User: A valine between two glycines stands out in a loop of my target, a bacterial PTS EIIB type-2 domain-containing protein. What does a minibinder need at this site?

Target: MKDKVNILLVCGYGVGSSLLLKMTAEKQMVKYGINAEMKHTSAGEASGFSDWADIIAVNSKLADIVNEREFPGKHIIKIMNIMNGDEVGSAINNVVQEYYKDAIKR

Starting binder: PSPAAERVADRLIKKYAEVFGKIGEEPVELFEMHVRERESLEEIKDLLIEMKKSAYPKYHPDYDRFIRIVRRAMQ

The two are predicted to dock like this:
């Protein structure tokens, strides 16, 4: 049913790097042909997106401060290396292939 | 990228690491990856402006200094 996934990126250092993680993920969505809306936030503000987000991709070093109980029924992806665009893209694509196939453009 | 964008990116990466390196290696490495992908000084400036909006206000003066480096090179 959903033909567009809402993806929240959480890097969370407060120095501006969450934008950069979002930009990395955006390139990967183009690569995989995924129709996505993407937002980024700090770890402390992530829970405010729980209704909007379908997938939450978080830096694993900060995963403990994202309260999983605030995201019932959502897919939380822990990124081990935020420098690795292939990791980010493949992890999101795996969730999309299984749960959001209508968001795949081809 | 242009030779000017490459030189400014190199300088910015060093300055960024001096300011934020003790907070974490990941922000610096991520910044290096994205700033080196920018093809022009204008693109680097636009990146820094957007990053400033995402950063805590206490880091805004640092971003203003980074942006000034780019603007000076654009003159």
């Amino acid at each position: 049913m959903k033909d567009k996934v809402n993806i929240l990126l959480v890097c969370g250092y407060g120095v501006g790097s969450s934008l950069l993680l979002k930009m990395t993920a955006e390139k990967q969505m183009v690569k995989y042909g995924i129709n996505a809306e993407m937002k980024h936030t700090s770890a402390g503000e992530a829970s405010g997106f729980s209704d909007w987000a379908d997938i939450i991709a978080v830096n694993s070093k900060l995963a403990d401060i994202v309260n999983e109980r605030e995201f019932p029924g959502k897919h939380i992806i822990k990124i081990m290396n935020i420098m690795n665009g292939d990791e980010v893209g493949s992890a999101i694509n795996n969730v999309v292939q299984e749960y959001y196939k209508d968001a795949i453009k081809r | 990228p242009s030779p000017a964008a490459e030189r400014v990116a190199d300088r910015l990466i060093k300055k960024y690491a001096e300011v934020f390196g003790k907070i974490g290696e990941e922000p610096v490495e991520l910044f290096e990856m994205h700033v080196r992908e920018r093809e022009s000084l204008e693109e680097i400036k636009d990146l820094l402006i957007e990053m400033k909006k995402s950063a805590y206000p206490k880091y805004h003066p640092d971003y203003d200094r980074f942006i000034r480096i780019v603007r000076r090179a654009m003159q």

Model: Every structure and outcome here is computed, and none is measured. That valine, the target's Val15, is surrounded by binder side chains, while binder helix 2 lies against the target's Leu20, Ile82 and Met83. Each step is compared with the parent, the best design so far.

User: Is L30Y an upgrade or a downgrade for binding?

Model: A large predicted downgrade. The binder's Leu30, in helix 2, nestles among target Leu20, Leu21, Ile82 and Met83. Tyrosine keeps these neighbours and hydrogen-bonds to the Ile82 backbone, but binder Tyr16 loses its bond to target Val15. The larger ring may disturb the fit.

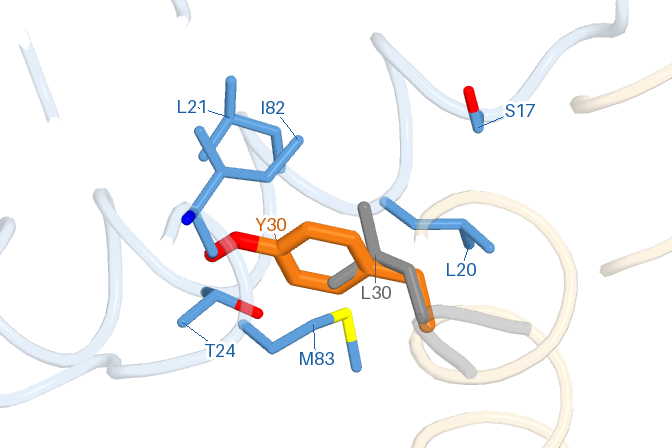
L30Y near Leu20, Leu21, Ile82 and Met83, with the old side chain gray, the new one orange and target residues blue. These views use one predicted model apiece and draw its polar contacts as dashes; the description keeps to bonds found in a majority of the models.

User: How would you describe the impact of E37Y?

Model: Negative, by prediction. Glu37 in binder helix 2 forms a salt bridge with target Lys27, whereas the uncharged tyrosine finds no lasting partner.

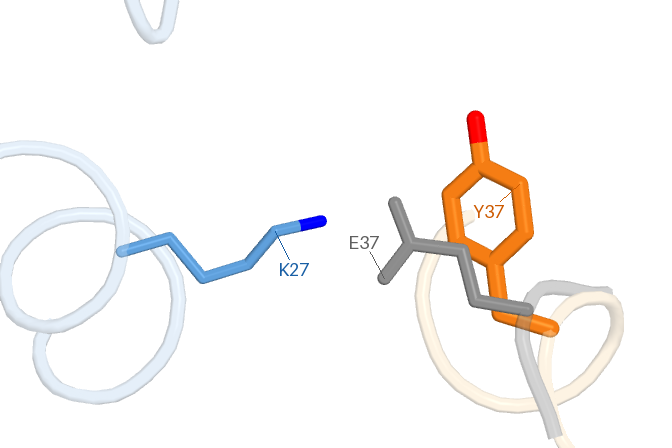
E37Y beside target Lys27.

User: Following F20M/E26Q/L30N, how does the binder compare with the parent?

Model: It is predicted to bind far worse. In the parent, Phe20 touches target Val15, Glu26 pairs with target Lys61, and Leu30 occupies the hydrophobic patch. The variant cannot be placed reliably, so its contacts explain nothing, and no single mutation takes the blame.

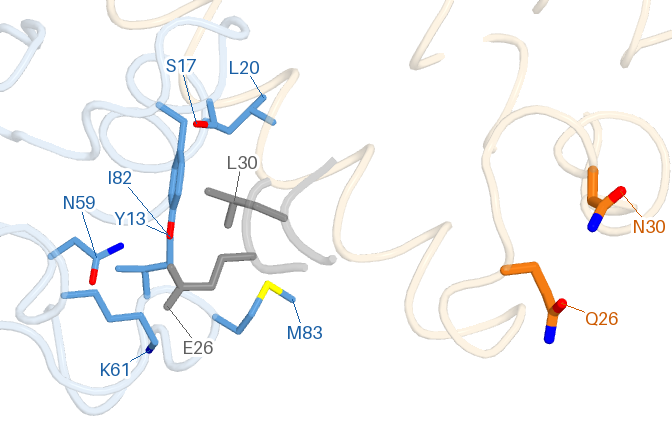
E26Q and L30N laid onto the parent's pose, near target Tyr13, Leu20 and Lys61.

User: Is H34F an upgrade or a downgrade?

Model: A computed downgrade. His34 in binder helix 2 hydrogen-bonds to the target's Thr24 and Leu20 backbone. Phenylalanine still rests against target Leu20 and Met23 but cannot make those bonds.

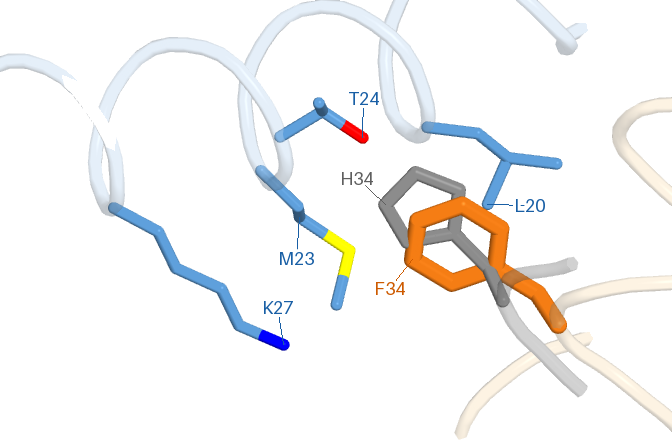
H34F among target Leu20, Met23 and Thr24.

User: What impact does E29D have?

Model: Negligible, the predictions suggest. Both acids touch target Met83 from binder helix 2, so the shorter reach seems sufficient. The parent keeps Glu29.

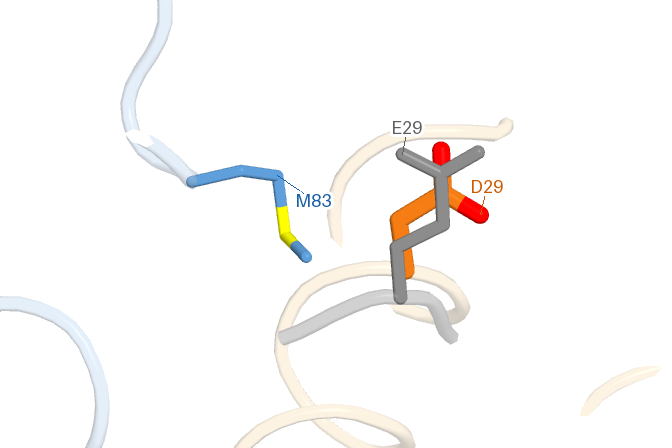
E29D beside target Met83.

User: How does H34M compare with the parent?

Model: Its modelled binding is worse. Like phenylalanine, methionine contacts target Leu20 and Met23 without histidine's hydrogen bonds. Since both a ring and a flexible chain fall short, those bonds probably matter.

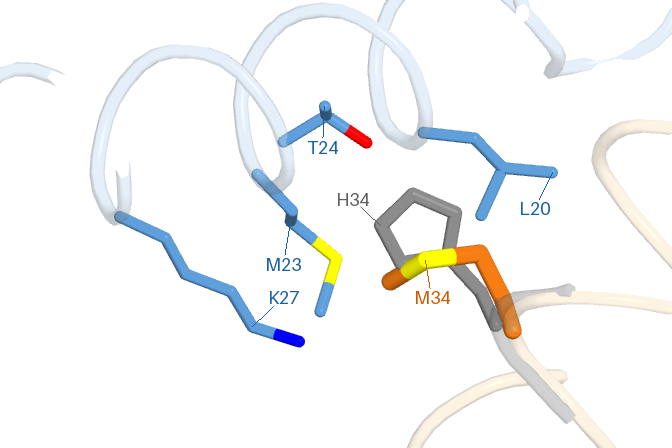
H34M among target Leu20, Met23 and Thr24.

User: Upgrade or downgrade for E26R?

Model: A predicted downgrade. Glu26 in binder helix 2 hydrogen-bonds to target Tyr13 and Asn59 and forms a salt bridge with Lys61. Arginine turns instead to target Asn81 and Met83, plausibly repelled by the lysine. New hydrogen bonds elsewhere apparently do not compensate.

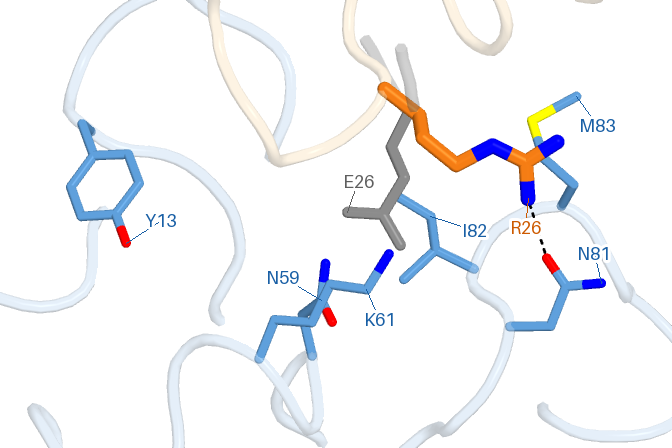
E26R with target Tyr13, Asn59, Lys61, Asn81 and Met83.

User: How does E29M affect binding?

Model: The expected effect is negligible, and the parent stays. Methionine leans on target Met83 as glutamate does, suggesting that charge matters little here.

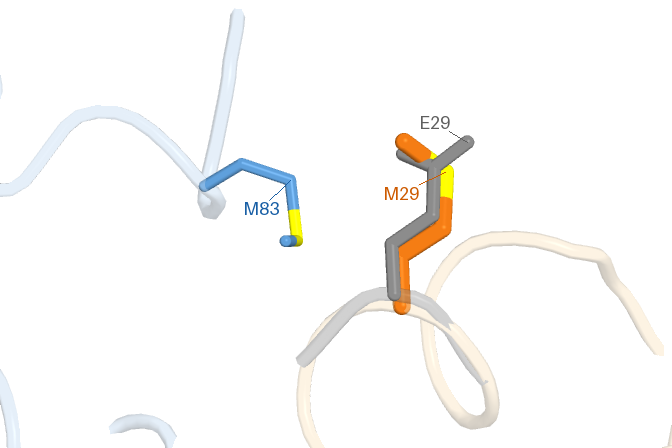
E29M beside target Met83.

User: Where does Y16M/E29L/F31V stand against the parent?

Model: It is computed to bind worse. In binder helix 1, Met16 lacks tyrosine's hydrogen bond to the target's Val15 backbone. In helix 2, Val31 hardly reaches target Leu20, which phenylalanine covers, while Leu29 retains target Met83. Either loss could contribute.

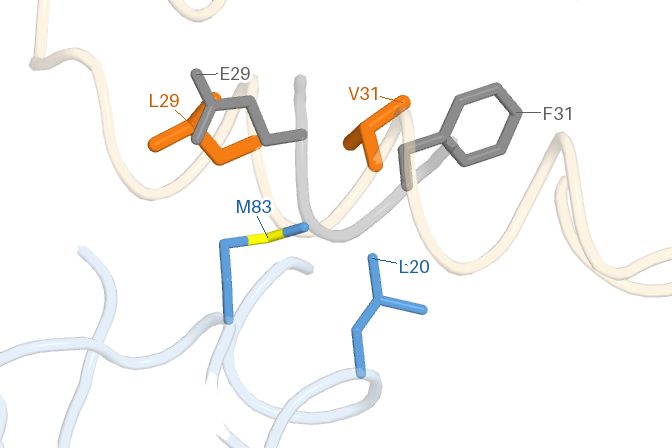
E29L and F31V with target Leu20 and Met83.

User: Is Y56D an upgrade or a downgrade?

Model: A predicted upgrade, and it becomes the parent. This binder loop residue keeps its backbone-to-backbone hydrogen bond with target Gly14 but gives up tyrosine's packing there, and binder Tyr16 loses its bond to target Val15. The contacts do not explain the gain.

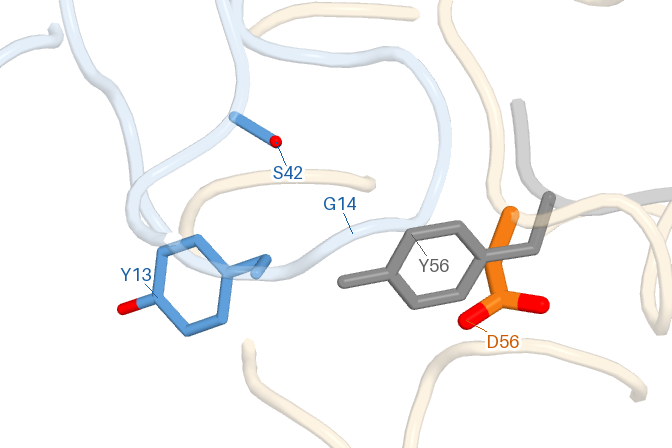
Y56D near target Tyr13, Gly14 and Ser42.

User: What is the impact of D56I?

Model: Negative, as modelled, so the binder keeps Asp56. Isoleucine preserves the backbone bond and adds packing against target Gly14. Tyrosine packs there too and also trails aspartate, so a small or acidic side chain may suit this loop better.

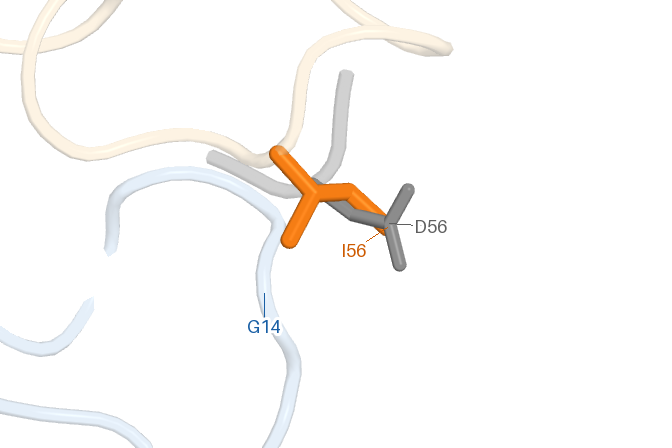
D56I beside target Gly14.

User: Following A55Y, how does the binder compare?

Model: Predicted binding is far worse. Ala55 in the binder loop sits against target Val15. Tyrosine adds a hydrogen bond to that valine's backbone, but binder Asp56 and Tyr59 lose contacts with target Gly14, and binder Ser54 with target Gly16. Its bulk probably pries the loops apart.

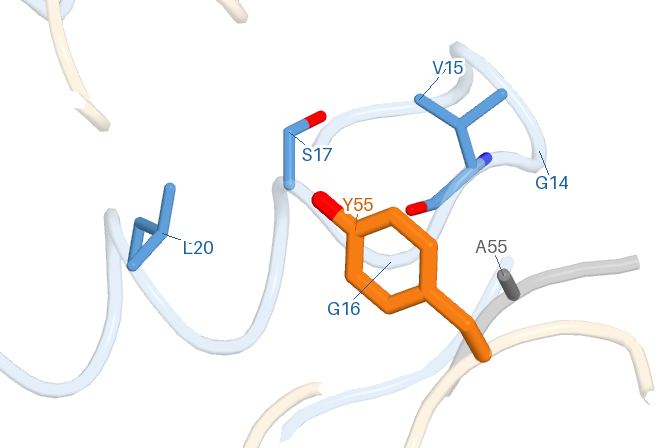
A55Y against target Gly14, Val15 and Gly16.

User: Is E26A/M33I/S54Q an upgrade or a downgrade?

Model: A large computed downgrade. The binder's Ala26 loses glutamate's polar network, Ile33 drops methionine's contact with target Met83, and Gln54 in helix 3 touches target His40 instead of Gly16. Their shares cannot be separated.

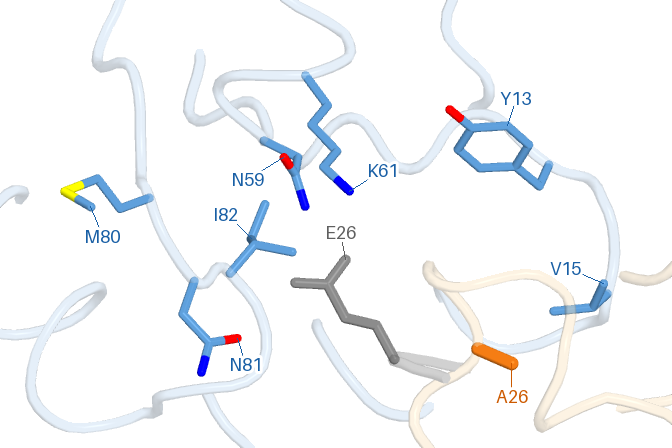
E26A near target Tyr13, Asn59 and Lys61.

User: What impact does E37Y have on the current parent?

Model: Strongly negative, by prediction. The salt bridge to target Lys27 is again removed, and this time no dependable bound arrangement emerges. Both results suggest that the charge pair matters.

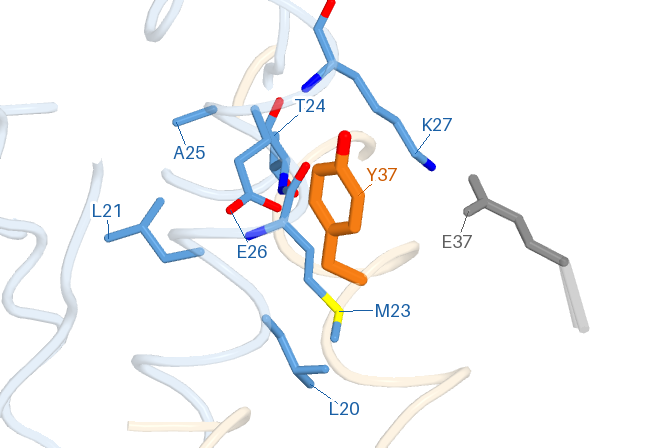
E37Y laid onto the parent's pose, near target Met23, Thr24 and Lys27.

User: How does M33Q compare with the parent?

Model: It is expected to bind better and is carried forward. Met33 in binder helix 2 only rests against target Met83, while glutamine hydrogen-bonds to its backbone. Satisfying that backbone group is a plausible source of the gain.

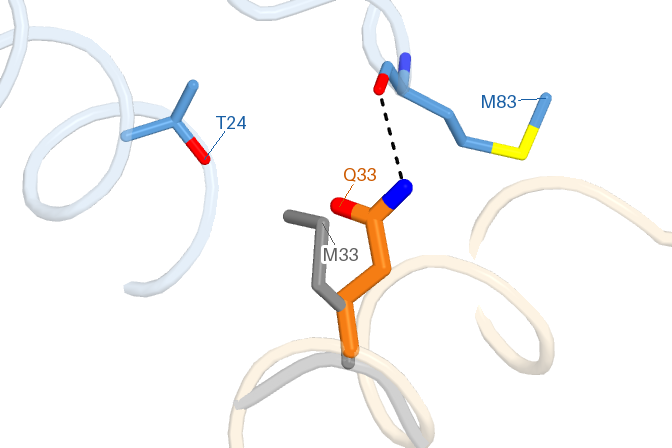
M33Q with target Thr24 and Met83.

User: Upgrade or downgrade for Y16F/F20L/Y63Q?

Model: A large predicted downgrade. In the parent, Tyr16 grazes target Val15, Phe20 presses against it, and Tyr63 in helix 4 hydrogen-bonds to its backbone. The variant has no trustworthy placement, so damage to this aromatic enclosure is only an inference.

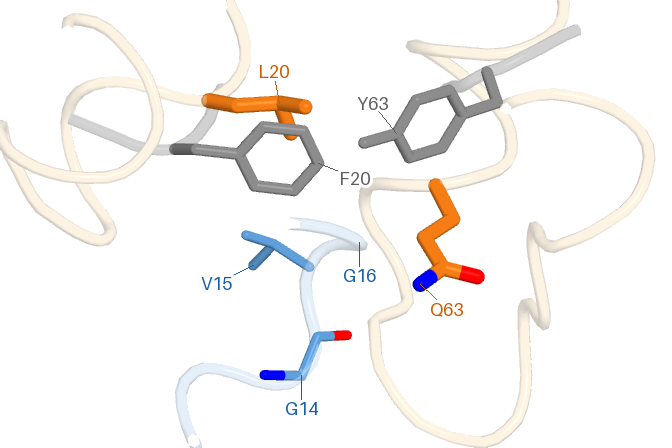
Y63Q and F20L laid onto the parent's pose, around target Gly14, Val15 and Gly16.

User: How would you describe the impact of E26Q/E29L/S54D?

Model: Positive, as computed, making this the parent. The binder's Gln26 trades glutamate's polar partners for hydrogen bonds to the target's Met80 and Ile82 backbones, and Leu29 still touches target Met83. Binder Asp54 replaces serine's bond to target His40 with bonds to the Ser18 and Leu19 backbones, near a helix start, where free amide groups often welcome a carboxylate. Binder Tyr16 also regains its bond to target Val15. No mutation earns the credit alone.

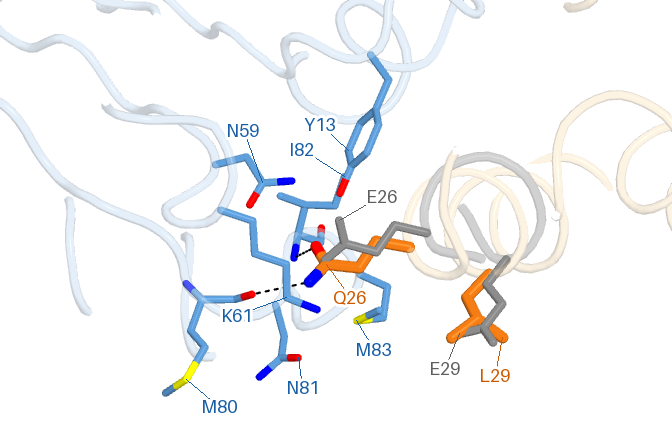
E26Q and E29L near target Lys61, Met80, Ile82 and Met83.

User: Following Q26Y/P27L/Q33R, how does the binder compare?

Model: Modelled binding is far worse. In binder helix 2, Tyr26 swaps glutamine's backbone bonds for a bond to target Tyr13. Leu27 keeps proline's contacts with target Tyr13 and Val15, and Arg33 still bonds to target Met83. Binder Tyr16 and Ile23 lose their hold on target Val15, and binder Leu30 on target Ile82, so the combined bulk may shift the binder.

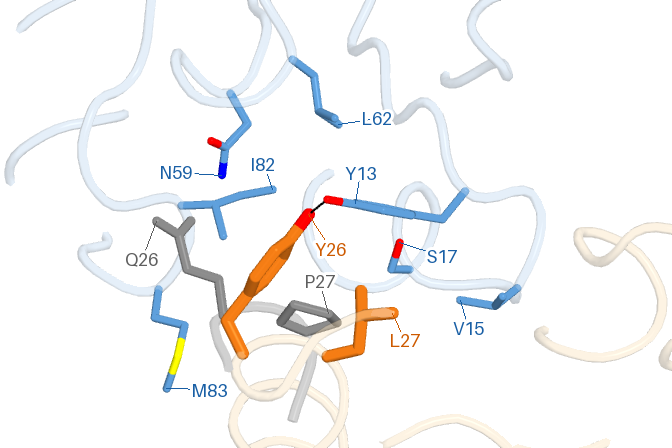
Q26Y and P27L near target Tyr13, Val15, Ile82 and Met83.

User: Which design is best overall?

Model: The one carrying E26Q/E29L/M33Q/S54D/Y56D, predicted to bind far better than the start, with a confidently modelled interface.

Final binder: PSPAAERVADRLIKKYAEVFGKIGEQPVLLFEQHVRERESLEEIKDLLIEMKKDADPKYHPDYDRFIRIVRRAMQ

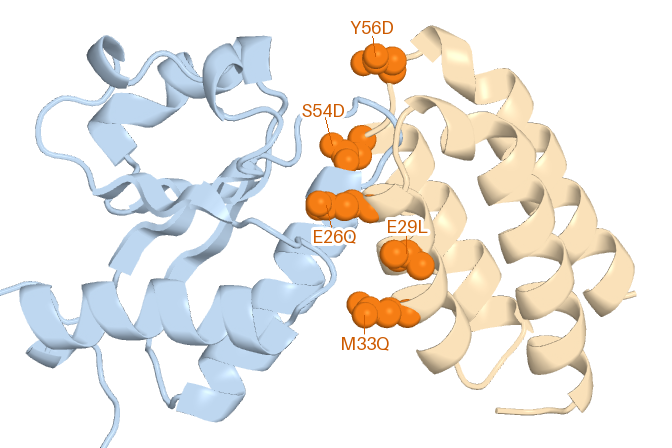
The final complex, with the target pale blue, the binder pale orange and side chains that differ from the start as orange spheres.

User: What does this target want from a binder?

Model: The predictions favor enclosing target Val15 with binder Tyr16, Phe20 and Tyr63, although these are only varied in groups, and keeping binder position 55 small. Along binder helix 2, they favor leucine at 30 for the hydrophobic patch, a hydrogen-bonding histidine at 34, and glutamate at 37 facing target Lys27. Binder position 29 tolerates acidic and hydrophobic side chains alike.

They also favor polar side chains that reach the target's backbone: the binder's Gln33 and, on combined evidence only, Gln26 and Asp54. At binder position 56, aspartate is preferred to tyrosine or isoleucine. They argue against tyrosine at 30, 37 or 55, arginine at 26, and nonpolar replacements for His34.